# Mutations in an antibody Fv against a DUF7344 domain-containing protein

Target, a DUF7344 domain-containing protein: MAKSTEAVTNTFSILADSVRRYVLYYLDEQETPVSLDRLATRVAAWHTDSTPDAVDDATLAEIRTALHHVHLPKLTEAGYITWNADTHTIRRGPNFDENAPLLRLMADHEDELAAGCL

Starting Fv, with VH and VL each numbered sequentially: VH: EVQLVESGGGLVKPGGSLRLSCAASGFTFDEYDMHWVRQTPEKRLEWVATIRPSGLVTYFPDSVKGRFTISRDNAKNSLYLQMNSLRAEDTAVYYCARKYISESDDNSNGMDVWGQGTTVTVSS VL: DIVMTQTPLSLSVTPGQPASISCKSSQRYVSIFGDTTLNWYLQKPGQSPQLLIYYDSKRASGVPDRFSGSGSGTDFTLKISRVEAEDVGVYYCMQKQGFLKTFGGGTKVEIK

Structure prediction before any mutation:
Amino acid sequence: MAKSTEAVTNTFSILADSVRRYVLYYLDEQETPVSLDRLATRVAAWHTDSTPDAVDDATLAEIRTALHHVHLPKLTEAGYITWNADTHTIRRGPNFDENAPLLRLMADHEDELAAGCL
Amino acid sequence: EVQLVESGGGLVKPGGSLRLSCAASGFTFDEYDMHWVRQTPEKRLEWVATIRPSGLVTYFPDSVKGRFTISRDNAKNSLYLQMNSLRAEDTAVYYCARKYISESDDNSNGMDVWGQGTTVTVSS
Amino acid sequence: DIVMTQTPLSLSVTPGQPASISCKSSQRYVSIFGDTTLNWYLQKPGQSPQLLIYYDSKRASGVPDRFSGSGSGTDFTLKISRVEAEDVGVYYCMQKQGFLKTFGGGTKVEIK
Repeated sequence: MAKSTEAVTNTFSILADSVRRYVLYYLDEQETPVSLDRLATRVAAWHTDSTPDAVDDATLAEIRTALHHVHLPKLTEAGYITWNADTHTIRRGPNFDENAPLLRLMADHEDELAAGCL
Repeated sequence: EVQLVESGGGLVKPGGSLRLSCAASGFTFDEYDMHWVRQTPEKRLEWVATIRPSGLVTYFPDSVKGRFTISRDNAKNSLYLQMNSLRAEDTAVYYCARKYISESDDNSNGMDVWGQGTTVTVSS
Repeated sequence: DIVMTQTPLSLSVTPGQPASISCKSSQRYVSIFGDTTLNWYLQKPGQSPQLLIYYDSKRASGVPDRFSGSGSGTDFTLKISRVEAEDVGVYYCMQKQGFLKTFGGGTKVEIK
């Protein structure tokens, strides 16, 4: 699928945030829908380099709040996800799969992304 | 009523090709991951392929990767499996199956609706 | 190279009695997110497989509460609290690890 320069720039703007990248990596690995609580726990664990059961309540609450108010709305607007606020579940959106190869490439190079080398 | 109906099975010589079809009805086909699973004569179940709703993302085990292709036509509610370079060990009943979707707080997974299967025999 | 081993290979059960089926994975799956999930399927005679249990212990829609799944890591169990005539068939576990799906070899359940 061909993309305009503006569409490519918008894609990289969405993917610049590490929390949004971790959300998309999780959704690429999992069959959807997934619950917000499970998503938040797994993203928080990755973001803090800990196991899911070791994530403290304060960190989890912070990540859940940021997902609900900032990141999920941005991902929804860009078409990467859809979410059902009534059931608190998230699905891959219509623009997700066309970007899956980029997501997998970025996942393979996350150490370089964290260091600002990309 | 949710239904999946496979077709296209038959007898094929080793090295040959065969194309399976799966007709879906009774549900919104373009919202579901779809799978192919085969059952060998020994009654072992083996996952063969997965395709996402978009048709753009596919998965295969190493045993068939490079030989099998999965595709879908959402306008026709149809799923396909192209099998090339067939081997005797590909002999099986081939099922199409759809992903189970639950609205619970846990990830849905699994395959809740399966077709009746179509038989592929690879023999000289 | 994951192998799912089911025991027993066959099981003969008096109606109304409990049954238990074991499924063991040859190795613990370790994703970057730590997720695996185990499904249980029943294939009744002459039928296609049907989903019983997903995500280790969740019953699929319409599955009676006499079926329960348990376990974690590499060891999983399906229990039938009271076997009925319609429970006859071959039971398969399946472990999903990322996109990979691996079935166990099956356990045949018969009524004695």

All structures and binding outcomes described here are computational predictions, not measurements.

## Round 1: VH Leu56→Arg and VH Asn109→Asp

When VH Leu56→Arg and VH Asn109→Asp were introduced, the predicted complex was about as tight as before. In CDR-H2, Leu56 had packed against target Asp97 and Glu98, whereas arginine touched only Asp97 and formed no salt bridge. In CDR-H3, Asp109 lost a marginal contact with target Glu31. The starting Fv remained the working design.

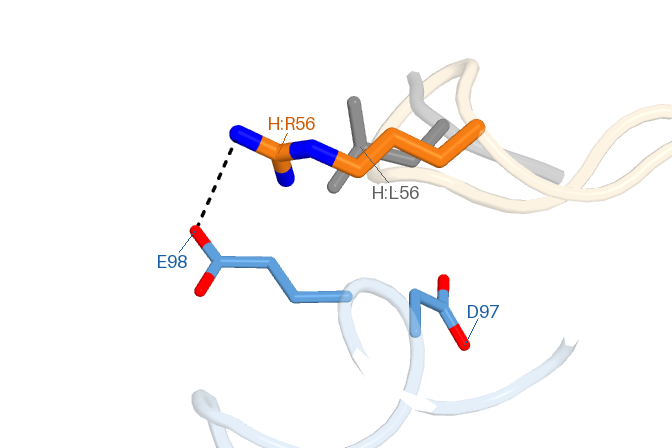
VH Leu56→Arg near target Asp97 and Glu98, with the old side chain gray, the new one orange and target residues blue. These views use one predicted model apiece and draw its polar contacts as dashes; the discussion ignores those that don't recur across predictions.

## Round 2: VH Lys99→Asn and VL Gly98→Pro

In the variant with VH Lys99→Asn and VL Gly98→Pro, the modelled interaction was strengthened. VH Asn99 gave up a salt bridge to target Glu31 but still packed against it. In CDR-L3, proline rested on target Glu29, which glycine had only grazed, and VL Ser31 and Lys96 gained hydrogen bonds to that residue. Proline may have steadied the loop, although neither mutation was tested alone. Both were carried forward.

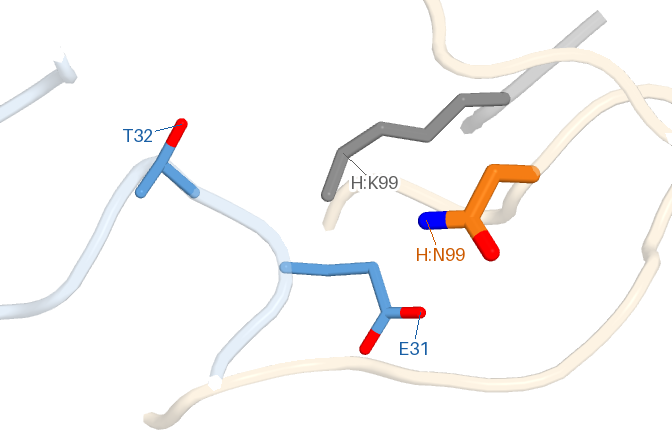
VH Lys99→Asn beside target Glu31 and Thr32.

## Round 3: VH Tyr59→Asn

The VH Tyr59→Asn variant was comparable to the working design in predicted binding. The shorter CDR-H2 side chain lost its hydrogen bond to target Arg104, while VH Ser108 gained packing against target Pro33. The bond was apparently dispensable or compensated, and the mutation was not kept.

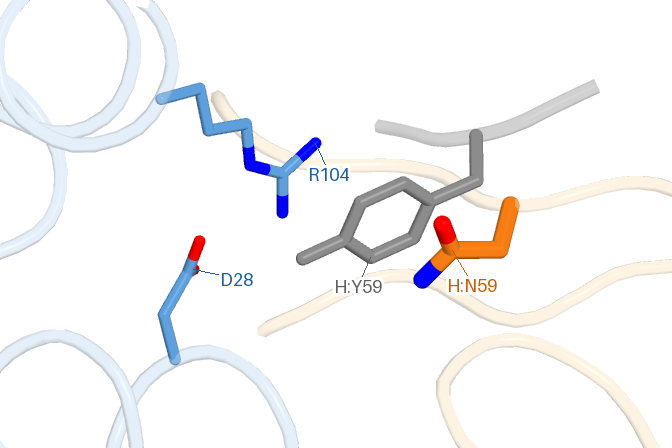
VH Tyr59→Asn with target Asp28 and Arg104.

## Round 4: VL Ile32→Arg

When VL Ile32→Arg was introduced, the computed complex was tighter. This CDR-L1 position retained its packing on target Tyr22 and added salt bridges to target Glu29 and Asp111. Arginine's long reach and broad charged tip suit such a pair of carboxylates, which probably explains the gain, though contacts also shifted elsewhere. The mutation joined the working design.

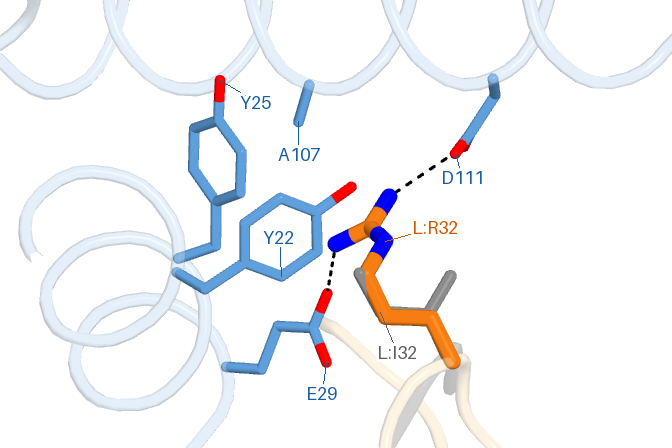
VL Ile32→Arg among target Tyr22, Glu29 and Asp111.

## Round 5: VL Phe33→Val and VL Phe99→Gln

With VL Phe33→Val and VL Phe99→Gln, the predicted interaction was greatly weakened. In CDR-L1, Phe33 had lain against the target's helical residues Tyr22, Tyr25, Tyr26, Arg42 and Trp46; valine reached only Tyr22 and Tyr26. In CDR-L3, Phe99 had contacted target Asp28, Glu29 and Arg104, whereas glutamine found no stable partner. Lost packing at one or both sites was the likely cause, and both phenylalanines were retained.

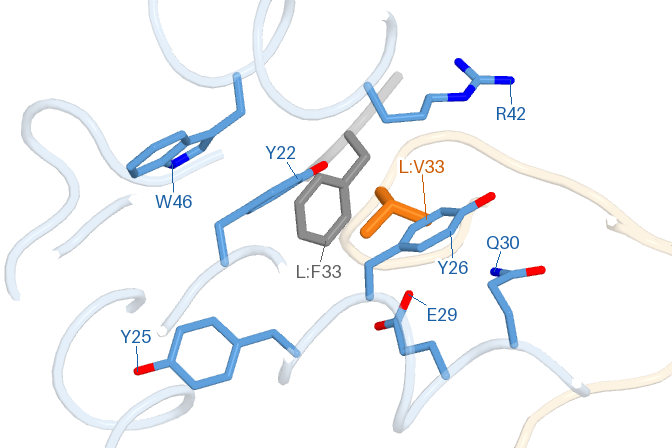
VL Phe33→Val facing target Tyr22, Tyr25, Tyr26, Arg42 and Trp46.

## Round 6: VH Asn99→Thr and VH Asp106→Gly

The variant with VH Asn99→Thr and VH Asp106→Gly was predicted to bind more strongly than the working design. Within CDR-H3, Thr99 added a hydrogen bond to its packing on target Glu31. Glycine traded aspartate's packing on target Thr89 for light contacts there and along target Pro33–Ser35. VH Ser108 gained a hydrogen bond to the target Pro33 backbone, and VH Glu31 a salt bridge to target Arg91. Together the mutations may have seated the loop better, and both were adopted.

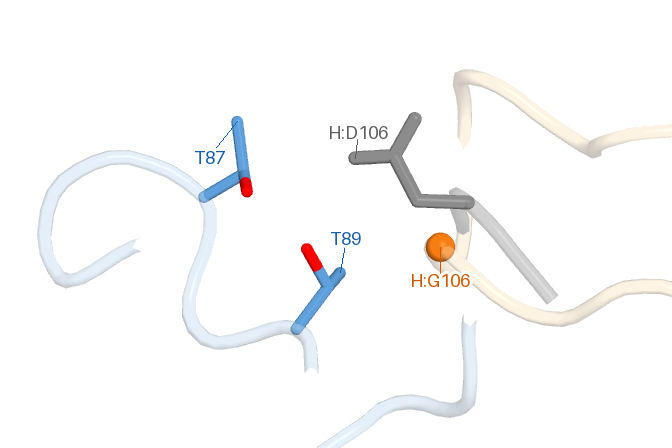
VH Asp106→Gly near target Thr87 and Thr89.

## Round 7: VH Glu31→Ile and VH Asn107→Ser

When VH Glu31→Ile and VH Asn107→Ser were introduced, the modelled complex was weaker. Isoleucine in CDR-H1 merely packed on target Arg91, replacing a salt bridge and a backbone hydrogen bond. In CDR-H3, Asn107 had hydrogen-bonded to the backbone and side chain of target Ser35, and the shorter serine made neither bond. Either loss could have been responsible, and neither mutation was kept.

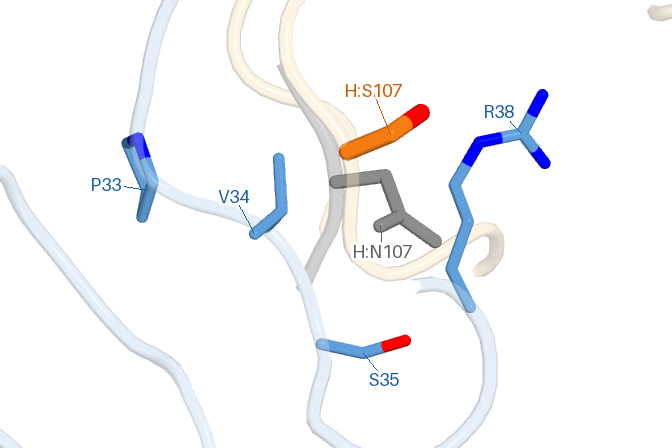
VH Asn107→Ser beside target Pro33, Val34, Ser35 and Arg38.

## Round 8: VH Asn107→His

In the VH Asn107→His variant, the computed interaction was weakened. Histidine lay against target Val34 and Arg38 but lost both hydrogen bonds to Ser35, and VL Phe33 parted from target Trp46. Although polar, the ring apparently could not reproduce the amide's bonding geometry. Asparagine stayed.

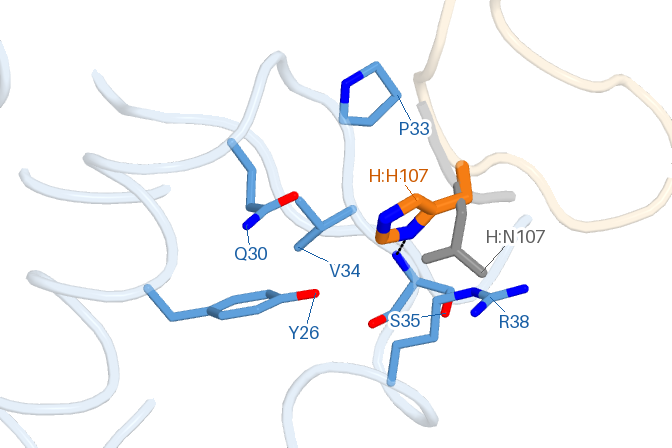
VH Asn107→His with target Val34, Ser35 and Arg38.

## Round 9: VH Arg52→Gln and VL Arg32→Lys

The variant with VH Arg52→Gln and VL Arg32→Lys was a far weaker predicted binder than the working design. In CDR-H2, Arg52 had formed salt bridges with target Asp28 and Asp97 and a hydrogen bond to the Asp28 backbone; neutral glutamine lost all of these. VL Lys32, despite keeping the charge, bridged neither target Glu29 nor Asp111. Disengaging both acidic patches probably explains the large drop, and the pair was rejected.

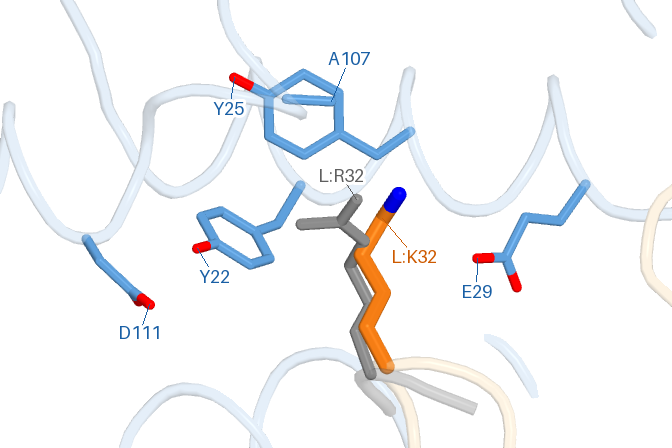
VL Arg32→Lys near target Glu29, Ala107 and Asp111.

## Round 10: VH Glu31→His and VH Arg52→Asn

When VH Glu31→His and VH Arg52→Asn were introduced, the predicted complex was weaker. Histidine kept the backbone hydrogen bond to target Arg91, and asparagine hydrogen-bonded to target Asp97, but the salt bridges at both positions disappeared. Neutral polar contacts seemed an incomplete substitute for charge pairing. The working design was unchanged.

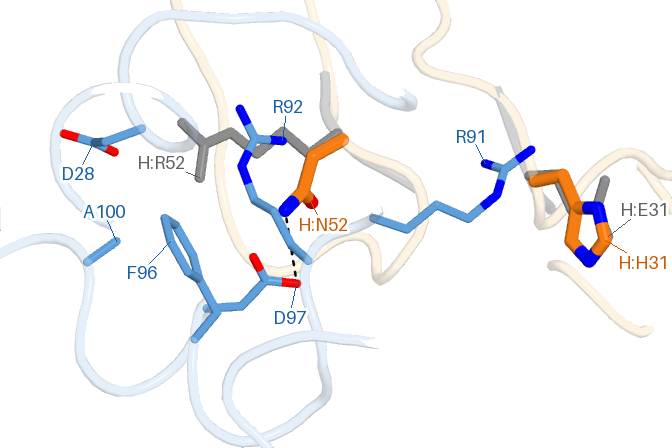
VH Arg52→Asn and VH Glu31→His with target Asp28, Arg91, Arg92 and Asp97.

## Round 11: VH Asp33→Tyr and VL Gly34→Ile

With VH Asp33→Tyr and VL Gly34→Ile, the modelled interaction was severely weakened. Tyrosine in CDR-H1 removed a like-charge approach to target Glu31 but reduced the salt bridge with target Arg92 to a hydrogen bond. Isoleucine in CDR-L1 added packing on target Glu29. Elsewhere, VH Glu31, Thr99 and Ser108 lost contacts, suggesting that added bulk displaced the loops. Both mutations were discarded.

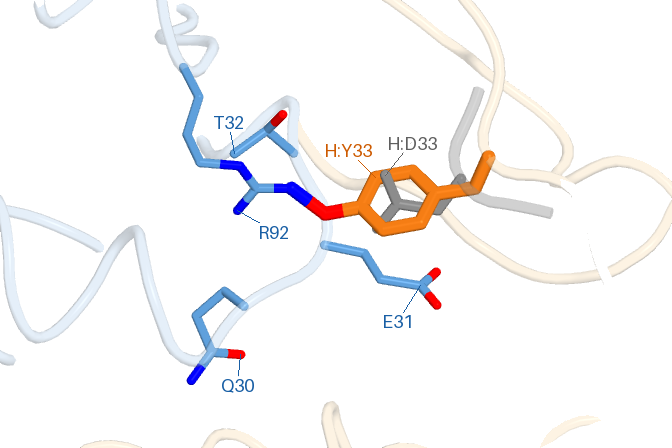
VH Asp33→Tyr beside target Glu31 and Arg92.

## Round 12: VH Val57→Arg and VH Thr99→Tyr

The variant with VH Val57→Arg and VH Thr99→Tyr was predicted to bind much more weakly than the working design. Arginine in CDR-H2 kept valine's contact with target Asp97 and reached Ala100, without forming a salt bridge. Tyrosine still packed on target Glu31 but lost threonine's hydrogen bond, and VH Glu31 and Ser108 also lost hydrogen bonds. Crowding is plausible, though the contacts only partly explain so large a drop. Neither mutation was retained.

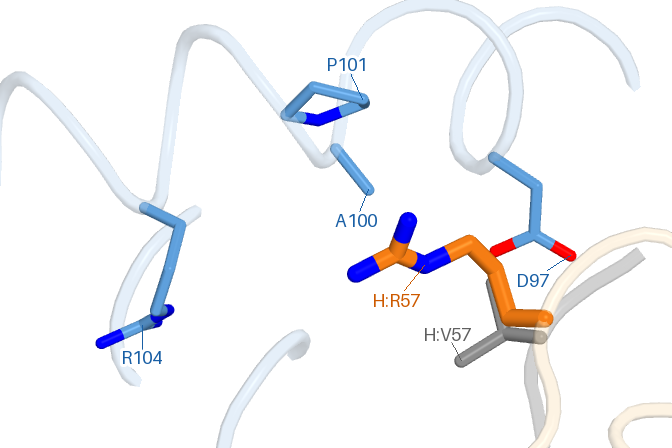
VH Val57→Arg near target Asp97 and Ala100.

## Round 13: VH Asn107→Trp

When VH Asn107→Trp was introduced, the computed complex was weaker. The indole rested on target Gln30 and Arg38 but, like serine and histidine, made no hydrogen bond to target Ser35. A larger packing surface apparently could not replace those bonds, so asparagine remained.

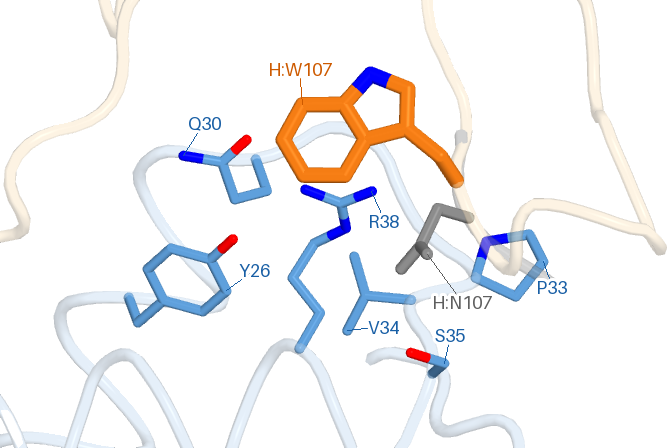
VH Asn107→Trp among target Gln30, Ser35 and Arg38.

## Round 14: VL Phe33→Trp and VL Tyr55→Asp

In the variant with VL Phe33→Trp and VL Tyr55→Asp, the predicted interaction was essentially preserved. Tryptophan kept all of phenylalanine's partners except target Tyr22. In CDR-L2, aspartate exchanged a hydrogen bond to target Gln30 and packing on target Arg38 for a salt bridge to Arg38, while VL Asp35 lost its own bridge to that residue. These changes may have roughly cancelled, and the pair was not adopted.

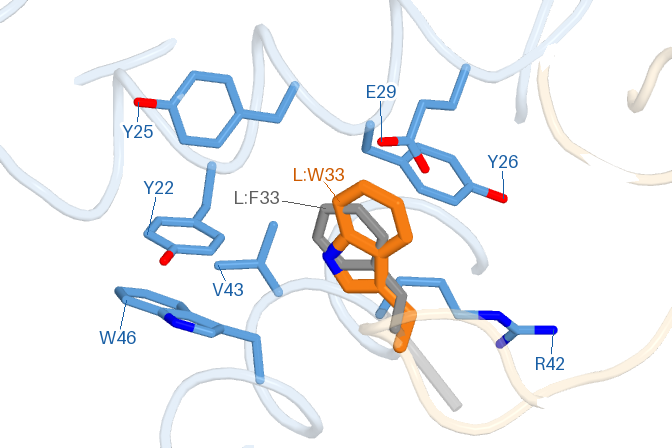
VL Phe33→Trp facing target Tyr22, Tyr25, Tyr26, Arg42 and Trp46.

## The resulting design

The best design overall came from round 6 and was predicted to bind far better than the starting Fv. It carried VH Lys99→Thr, VH Asp106→Gly, VL Ile32→Arg and VL Gly98→Pro.

Final sequence: VH: EVQLVESGGGLVKPGGSLRLSCAASGFTFDEYDMHWVRQTPEKRLEWVATIRPSGLVTYFPDSVKGRFTISRDNAKNSLYLQMNSLRAEDTAVYYCARTYISESDGNSNGMDVWGQGTTVTVSS VL: DIVMTQTPLSLSVTPGQPASISCKSSQRYVSRFGDTTLNWYLQKPGQSPQLLIYYDSKRASGVPDRFSGSGSGTDFTLKISRVEAEDVGVYYCMQKQPFLKTFGGGTKVEIK

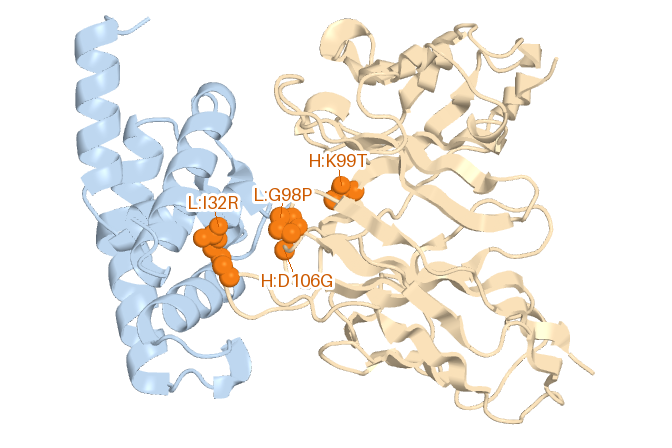
The whole final complex, with the target pale blue, the binder pale orange and side chains that differ from the start as orange spheres.

## What the predictions favor

The predictions favor a large aromatic residue at VL 33, against the target's helical patch of tyrosines and Trp46, and probably phenylalanine at VL 99. They also favor matched charges: VL Arg32 against target Glu29 and Asp111, VH Arg52 against target Asp28 and Asp97, and VH Glu31 and Asp33 against target Arg91 and Arg92. Along target Glu29–Ser35, compact residues fared best, namely VH Thr99 and Asn107 for hydrogen bonding, accompanied by VH Gly106 and VL Pro98. Of these preferences, only VL Arg32 and VH Asn107 rest on single mutations; the others are inferred from pairs.

VH 56, 59 and 109 tolerated the substitutions tried. The predictions argue against shrinking the two VL phenylalanines, neutralizing the paired charges above, placing bulky residues at VH 33, 57 and 99 or VL 34, and trading the hydrogen bonds to target Ser35 for extra packing.